Biochemist: The target is the protein-export protein SecB from Rhodobacterales: MADNETPENDTPQKPVQPPQITNRIVAQYVRDMSFENILAQKGISGDATPDIQARVDVEARKRGGDDQFEVITKLNITSKTKEKGETLFVLEVDYAGVFQVSGVPDEQMGPYLMIECPRLVFPYIRKLVADLTREGGFQSLNLEQFDYVALYRAKLAAQMEAQKKAQENQPVN

The starting nanobody, numbered sequentially, is: QVQLQESGGGLVQPGGSLRLSCAASGTFINLDNMGWYRQAPGKERELVASIYSEGFILYAESVEGRFTISRDNVKNTLYLQMNSLKPEDTAMYYCRDFRYGSWGQGTQVTVSS

Modelled complex:
């Protein structure tokens, strides 16, 4: 996604040059995580061939430091047996990166945080998921990179639909 | 091309609420690329809440859960509902239009025990 507009910034006058985007990972951490090994706890009947479903959401918020943003990848992975749909495990991870970002035009900051920032920490999430599934006694799950553009578009479409329904049902104010 | 005028500030006790308004006027008003900022004495102006294309909303961590940004496209007004106010919320509050870079003149919020 490219910004075709000139920067509309009210800061003091600067030499005219193309904006340089800088993005530094200041910190990263697991905010929350749960792993439930249903197979180990309850067993299953029959074939254990897995069918794995992954759901991903991304959230962002501004931190108190200069140009710092927390971007959280919320991941829910459920493995079930293919034939009977019996749950093998459930893995939930909320993984955060804290990014110091400068040079992004204000209009573009939302898409940048939701698309570019989670991409930078994906390798660490992939390793975490692989390690956790292996420690649970399963074949390591190696996630493919998510299509963050598609995720962002889906999130906006859902918000737009919810806003449209809210306006149609809004009481007279 | 967009002129912005904030209102709704005032003096409030800790735990209180205020609703700020930012009336937008001019041509081609689009409330989907606007934000609220604040500046406390001796500090730099900081982002509090913003709305981006098609309604994506970003909040500062310090206000999340307490403040709500919203808009009324009929009245061309951006709002900031501020609940559970704390002394550290004391600042001059500004609205900004991202596309033109316009700022309002600001409205003072003072939270004092």
């Amino acid at each position: 996604m490219a910004d075709n507009e000139t920067p509309e910034n009210d800061t003091p006058q600067k030499p005219v040059q193309p904006p340089q985007i800088t993005n530094r990972i200041v910190a990263q951490y697991v905010r929350d995580m749960s792993f439930e090994n249903i197979l180990a706890q309850k067993g299953i009947s029959g074939d254990a061939t897995p069918d794995i479903q992954a759901r991903v959401d991304v959230e962002a918020r501004k931190r108190g430091g200069d140009d710092q943003f927390e971007v959280i990848t919320k991941l829910n992975i459920t493995s079930k047996t293919k034939e009977k749909g019996e749950t093998l495990f459930v893995l939930e991870v909320d993984y955060a990166g804290v990014f110091q970002v400068s040079g992004v035009p204000d209009e573009q900051m939302g898409p940048y945080l939701m698309i570019e920032c989670p991409r930078l920490v994906f390798p660490y999430i992939r390793k975490l998921v692989a390690d956790l599934t292996r420690e649970g006694g399963f074949q390591s799950l190696n996630l493919e990179q998510f299509d963050y553009v598609a995720l962002y578009r889906a999130k906006l479409a859902a918000q737009m639909e919810a806003q449209k329904k809210a306006q149609e049902n809004q009481p007279v104010n | 091309q967009v002129q912005l005028q904030e209102s709704g500030g005032g003096l409030v006790q800790p735990g209180g609420s205020l609703r700020l308004s930012c009336a937008a006027s001019g041509t081609f008003i689009n409330l989907d690329n606007m934000g609220w900022y604040r500046q406390a004495p001796g500090k730099e102006r900081e982002l509090v809440a913003s709305i981006y294309s098609e309604g994506f909303i970003l909040y500062a961590e310090s206000v999340e859960g307490r403040f709500t940004i919203s808009r009324d496209n009929v009245k061309n007004t951006l709002y900031l509902q501020m609940n559970s106010l704390k002394p550290e919320d004391t600042a001059m509050y500004y609205c900004r239009d991202f596309r033109y870079g316009s700022w309002g003149q600001g409205t003072q919020v003072t939270v004092s025990s």

Structural biologist: Every structure and binding outcome here is a prediction from a modeled interface, not a measurement.

Biochemist: The first mutant combines Y52S, F56S and Y100L. What do those binder residues touch?

Structural biologist: In CDR2, Tyr52 rests on SecB's helical Glu107, Met109 and Gly110, and Phe56 on its Gly110 and Met114. Tyr100, in CDR3, has no consistent partner. Computed binding drops sharply, leaving no reliable pose. Stripping two rings from the helix is a plausible cause, but the three substitutions can't be separated.

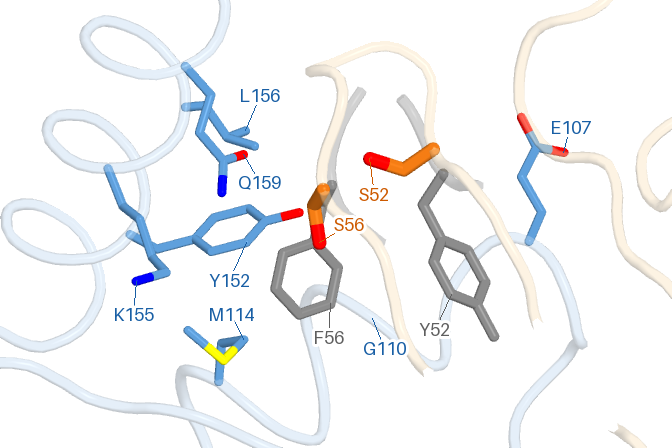
Y52S and F56S overlaid on the parent's pose near SecB's Glu107, Gly110 and Met114, with old side chains gray, new ones orange and target residues blue. Dashes in these pictures mark polar contacts in a single prediction; the description keeps to bonds found in a majority of the models.

Biochemist: What about Y100W alone, enlarging that unengaged ring?

Structural biologist: It is a poorer predicted binder, with an uncertain placement. The contacts don't explain why.

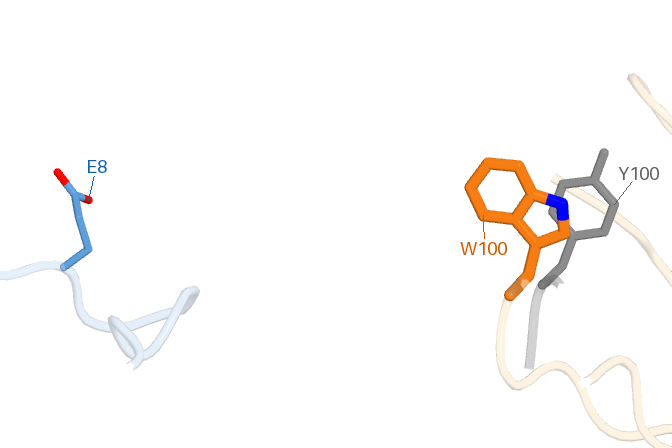
Y100W, with SecB's Glu8.

Biochemist: And R96Y, in CDR3?

Structural biologist: Arg96 forms a salt bridge with the target's Asp106. The substitution is expected to hurt badly, and no trustworthy pose emerges. Tyrosine is neutral, so the lost charge pairing is the likely reason.

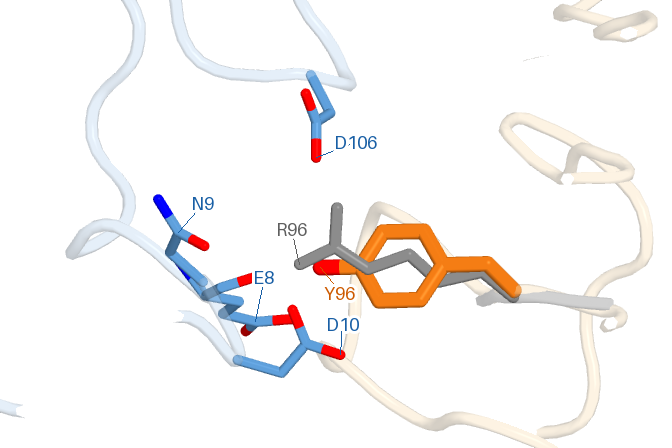
R96Y superimposed on the parent's pose, near SecB's Asp106 and Asp10.

Biochemist: How does G55Q fare?

Structural biologist: Gly55, in CDR2, only grazes SecB's Gln159 and Gln163. Computed binding goes down, and the pose is unresolved. Perhaps the loop needs glycine's flexibility, or lacks room for a side chain.

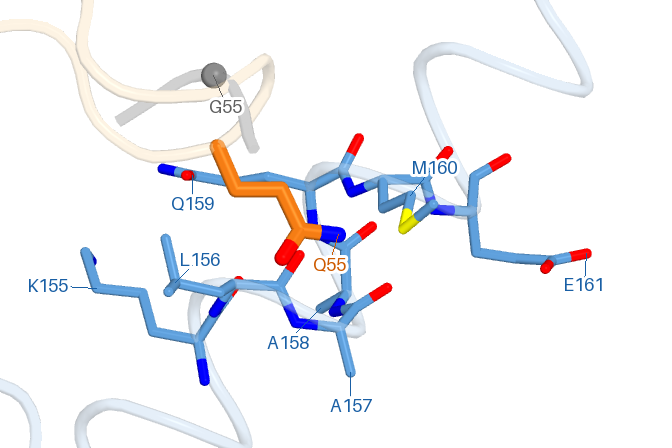
G55Q overlaid on the parent's pose, beside SecB's Leu156, Gln159 and Met160.

Biochemist: R99K keeps a positive charge in CDR3. What happens?

Structural biologist: Arg99 just brushes the target's Glu107. This mutant is a better predicted binder and becomes the parent. The pose shifts, yet lysine touches Glu107 just as lightly, so its own contacts offer no clear explanation.

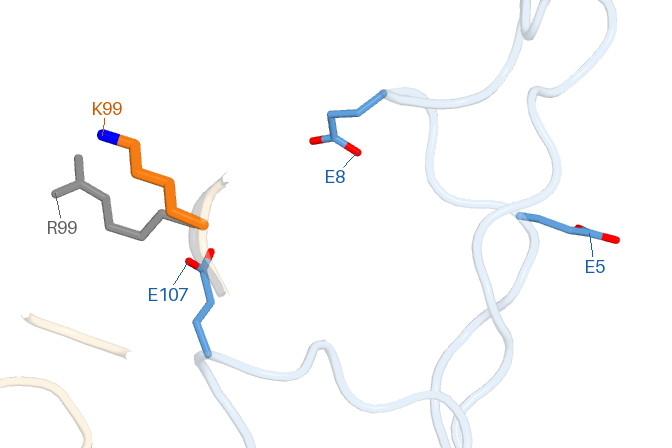
R99K, with SecB's Glu5, Glu8 and Glu107.

Biochemist: What about F28I, in CDR1?

Structural biologist: Phe28 makes no lasting contact with SecB. Computed binding is essentially unchanged, and the parent stays. Isoleucine finds no partner either, which fits a position outside the interface.

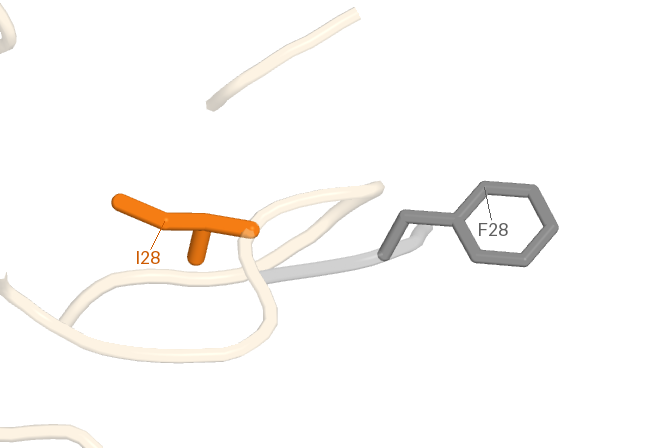
F28I, with the parent laid onto the new pose and no target residue close enough to draw.

Biochemist: And Y52A on its own?

Structural biologist: That removes the ring lying against SecB's Glu107, Met109 and Gly110. It is predicted to impair binding severely, with no dependable pose. Glycine leaves a flat patch on a helix that a ring can cover, and a methyl group probably can't.

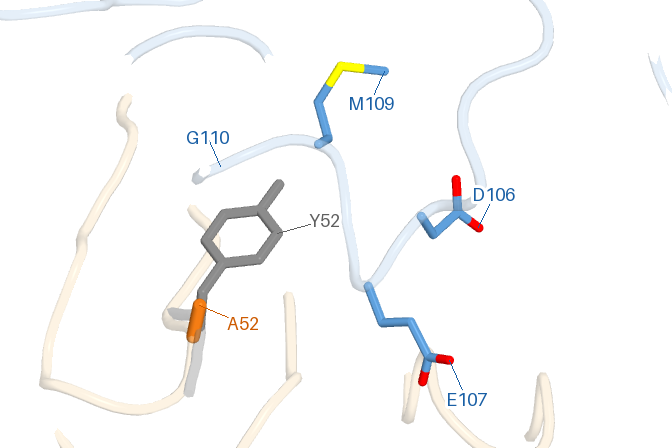
Y52A superimposed on the parent's pose, facing SecB's Glu107, Met109 and Gly110.

Biochemist: Y52D puts a charge against that same patch. How does it do?

Structural biologist: It is a much poorer predicted binder, without a settled pose. Besides lacking the ring, aspartate would bring negative charge near the target's Asp106 and Glu107, which may add to the cost.

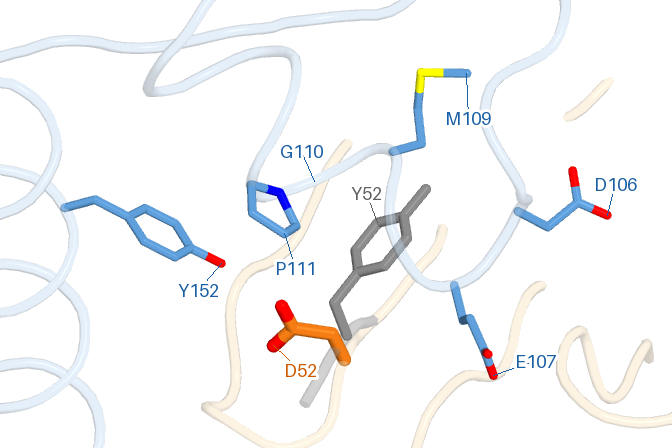
Y52D overlaid on the parent's pose, near SecB's Asp106, Glu107 and Gly110.

Biochemist: What does L58W do?

Structural biologist: The binder's Leu58, in CDR2, nestles among SecB's strand residues Ala60, Arg61 and Phe69 and the helical Leu113. Computed binding falls steeply, and the placement becomes unreliable. Tryptophan is probably too bulky for this largely hydrophobic niche.

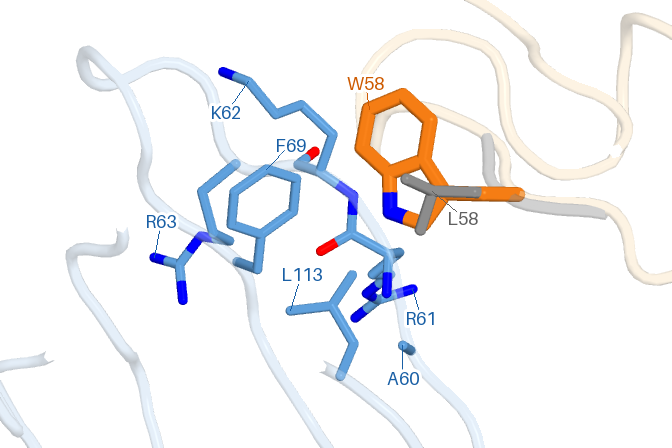
L58W laid onto the parent's pose, among SecB's Ala60, Arg61, Phe69 and Leu113.

Biochemist: And Y52L, offering the Gly110 patch an aliphatic side chain?

Structural biologist: It is expected to hurt greatly, and yields no convincing pose. Hydrophobicity alone seems insufficient, as branched leucine lacks both tyrosine's flat face and its hydroxyl.

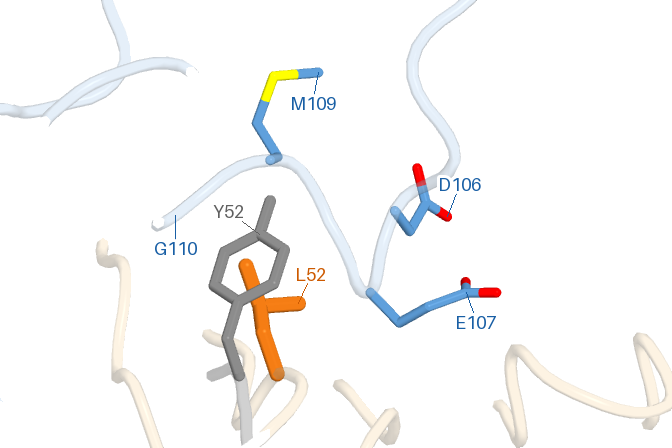
Y52L, with SecB's Glu107, Met109 and Gly110.

Biochemist: What about F98L, in CDR3?

Structural biologist: Phe98 leans on the target's Asp106 and Glu107. Computed binding goes up substantially, making this the new parent. Leucine keeps both partners, and the binder's Lys99 now settles against Glu107, although its Glu61 loses a salt bridge to SecB's Arg61. The smaller side chain may let CDR3 sit more snugly.

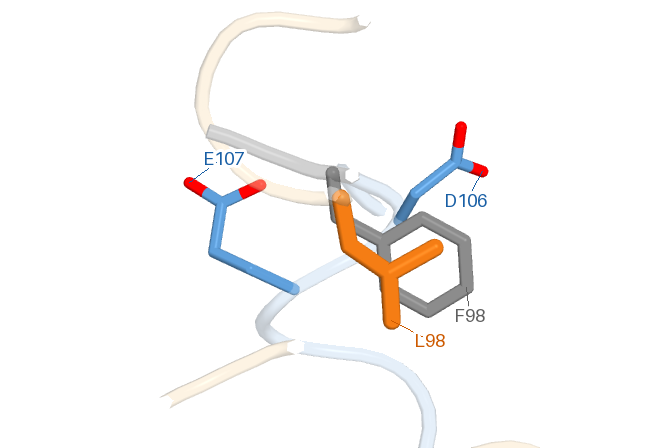
F98L, against SecB's Asp106 and Glu107.

Biochemist: How does Y52N fare in this parent?

Structural biologist: Here Tyr52 touches SecB's Pro111 as well as Glu107, Met109 and Gly110. The mutant is a far poorer predicted binder, with no credible pose. A small amide apparently can't replace the broad ring, any more than the other side chains could.

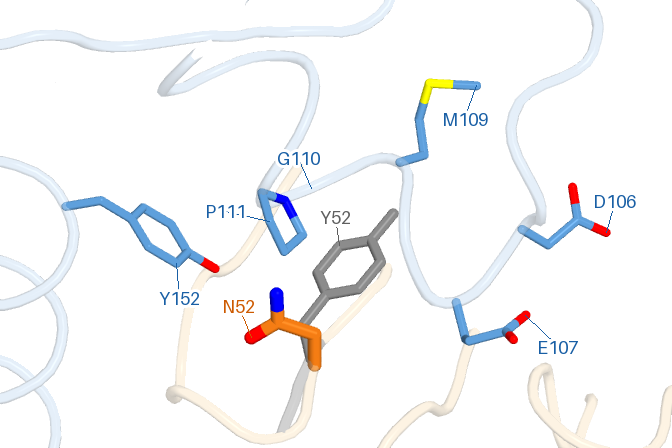
Y52N overlaid on the parent's pose, near SecB's Glu107, Gly110 and Pro111.

Biochemist: What of F28G, F56I and Y59Q together?

Structural biologist: Phe28 remains unengaged. Phe56 now contacts the target's Gly110, Met114, Tyr152 and Lys155, while Tyr59, also in CDR2, makes a backbone-to-backbone hydrogen bond with its Lys62. The combination is predicted to improve binding, and all three carry forward.

Gly28 has no steady contact, and Gln59 keeps the backbone bond, which needs no particular side chain. Ile56 trades Lys155 for Pro111. The binder's Tyr52 gains a hydrogen bond to the backbone of Gly110, and its Glu54 moves from SecB's Leu156 to Pro111. CDR2 may fit the helix better, but this mutant alone can't apportion credit.

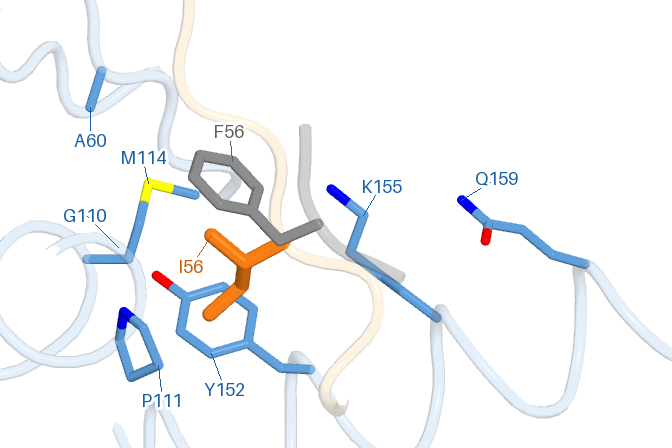
F56I, with SecB's Gly110, Pro111, Met114 and Tyr152.

Biochemist: And I56F, restoring only that ring?

Structural biologist: Ile56 sits against SecB's Gly110, Pro111, Met114 and Tyr152. The reversion is a poorer predicted binder, so isoleucine itself contributes. Phenylalanine misses Pro111, and the binder's Glu54 returns from Pro111 to Leu156. Tyr52 regains the target's Met109 but loses its hydrogen bond to Gly110. The ring may hold the loop in a less favorable position.

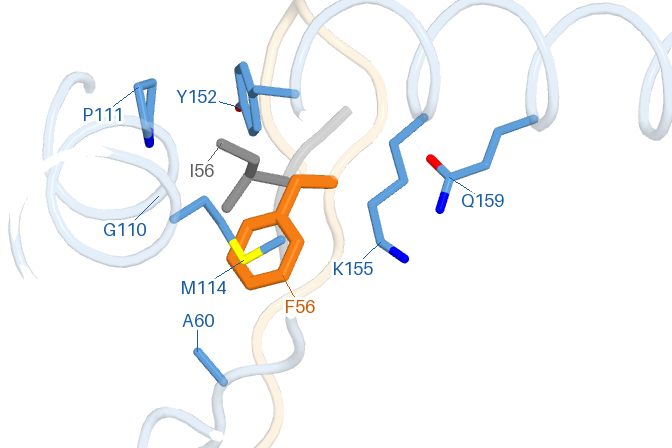
I56F, with SecB's Gly110, Pro111, Met114 and Tyr152.

Biochemist: What about I56L, an isomer at the same site?

Structural biologist: Computed binding goes down, so the parent stays. Leucine touches the same target residues as isoleucine, but the binder's Glu54 again leaves Pro111 for Leu156. Since both replacements do this, isoleucine's branching next to the backbone may be what positions the loop.

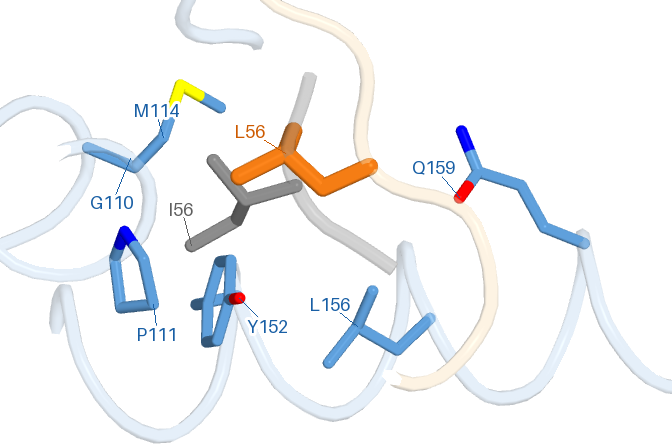
I56L, with SecB's Pro111, Met114, Tyr152 and Leu156.

Biochemist: And L98S?

Structural biologist: Leu98 lies against the target's Asp106 and Glu107. Serine is predicted to impair binding heavily, and the pose is no longer well defined. Although those partners are acidic, the position seems to need nonpolar bulk against them, which leucine and phenylalanine supply and serine doesn't.

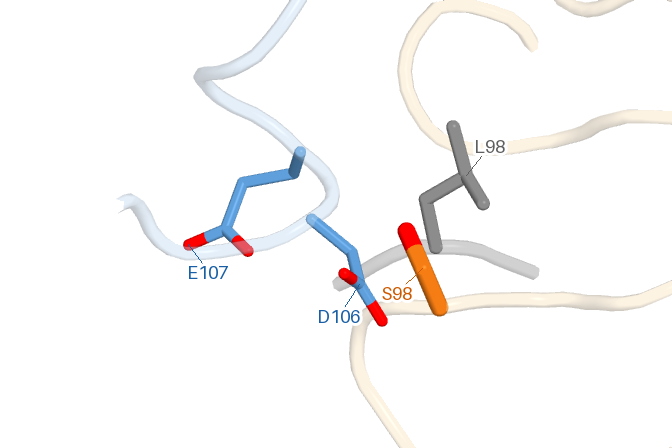
L98S superimposed on the parent's pose, beside SecB's Asp106 and Glu107.

Biochemist: Which design comes out best overall?

Structural biologist: The one carrying F28G, F56I, Y59Q, F98L and R99K, a much better predicted binder than the start, with a confidently modeled interface: QVQLQESGGGLVQPGGSLRLSCAASGTGINLDNMGWYRQAPGKERELVASIYSEGIILQAESVEGRFTISRDNVKNTLYLQMNSLKPEDTAMYYCRDLKYGSWGQGTQVTVSS

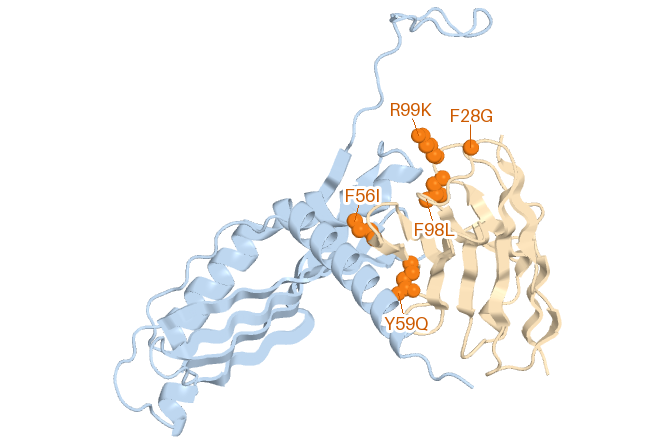
The final complex, with SecB pale blue, the nanobody pale orange and side chains that differ from the start as orange spheres.

Biochemist: So what does this target want from a binder?

Structural biologist: The predictions favor close coverage of SecB's helix from Asp106 to Met114. In CDR2, that means tyrosine at 52 over Gly110, isoleucine at 56 against Pro111, Met114 and Tyr152, and leucine at 58 between helix and strands. In CDR3, they favor arginine at 96 to pair with Asp106, a medium-sized hydrophobic leucine at 98, and lysine over arginine at 99, beside Glu107.

Along the target's strand and adjoining loop, the backbones of binder residues 59 and 61 bond to Lys62, while the framework's Glu61 and Glu64 pair with SecB's Arg63 and Arg61, respectively. No mutant tests those charges.

The predictions argue against small or aliphatic replacements for Tyr52, though other aromatics are untested. They also disfavor losing the charge at 96, tryptophan at 58 or 100, glutamine at 55, phenylalanine or leucine at 56, and serine at 98.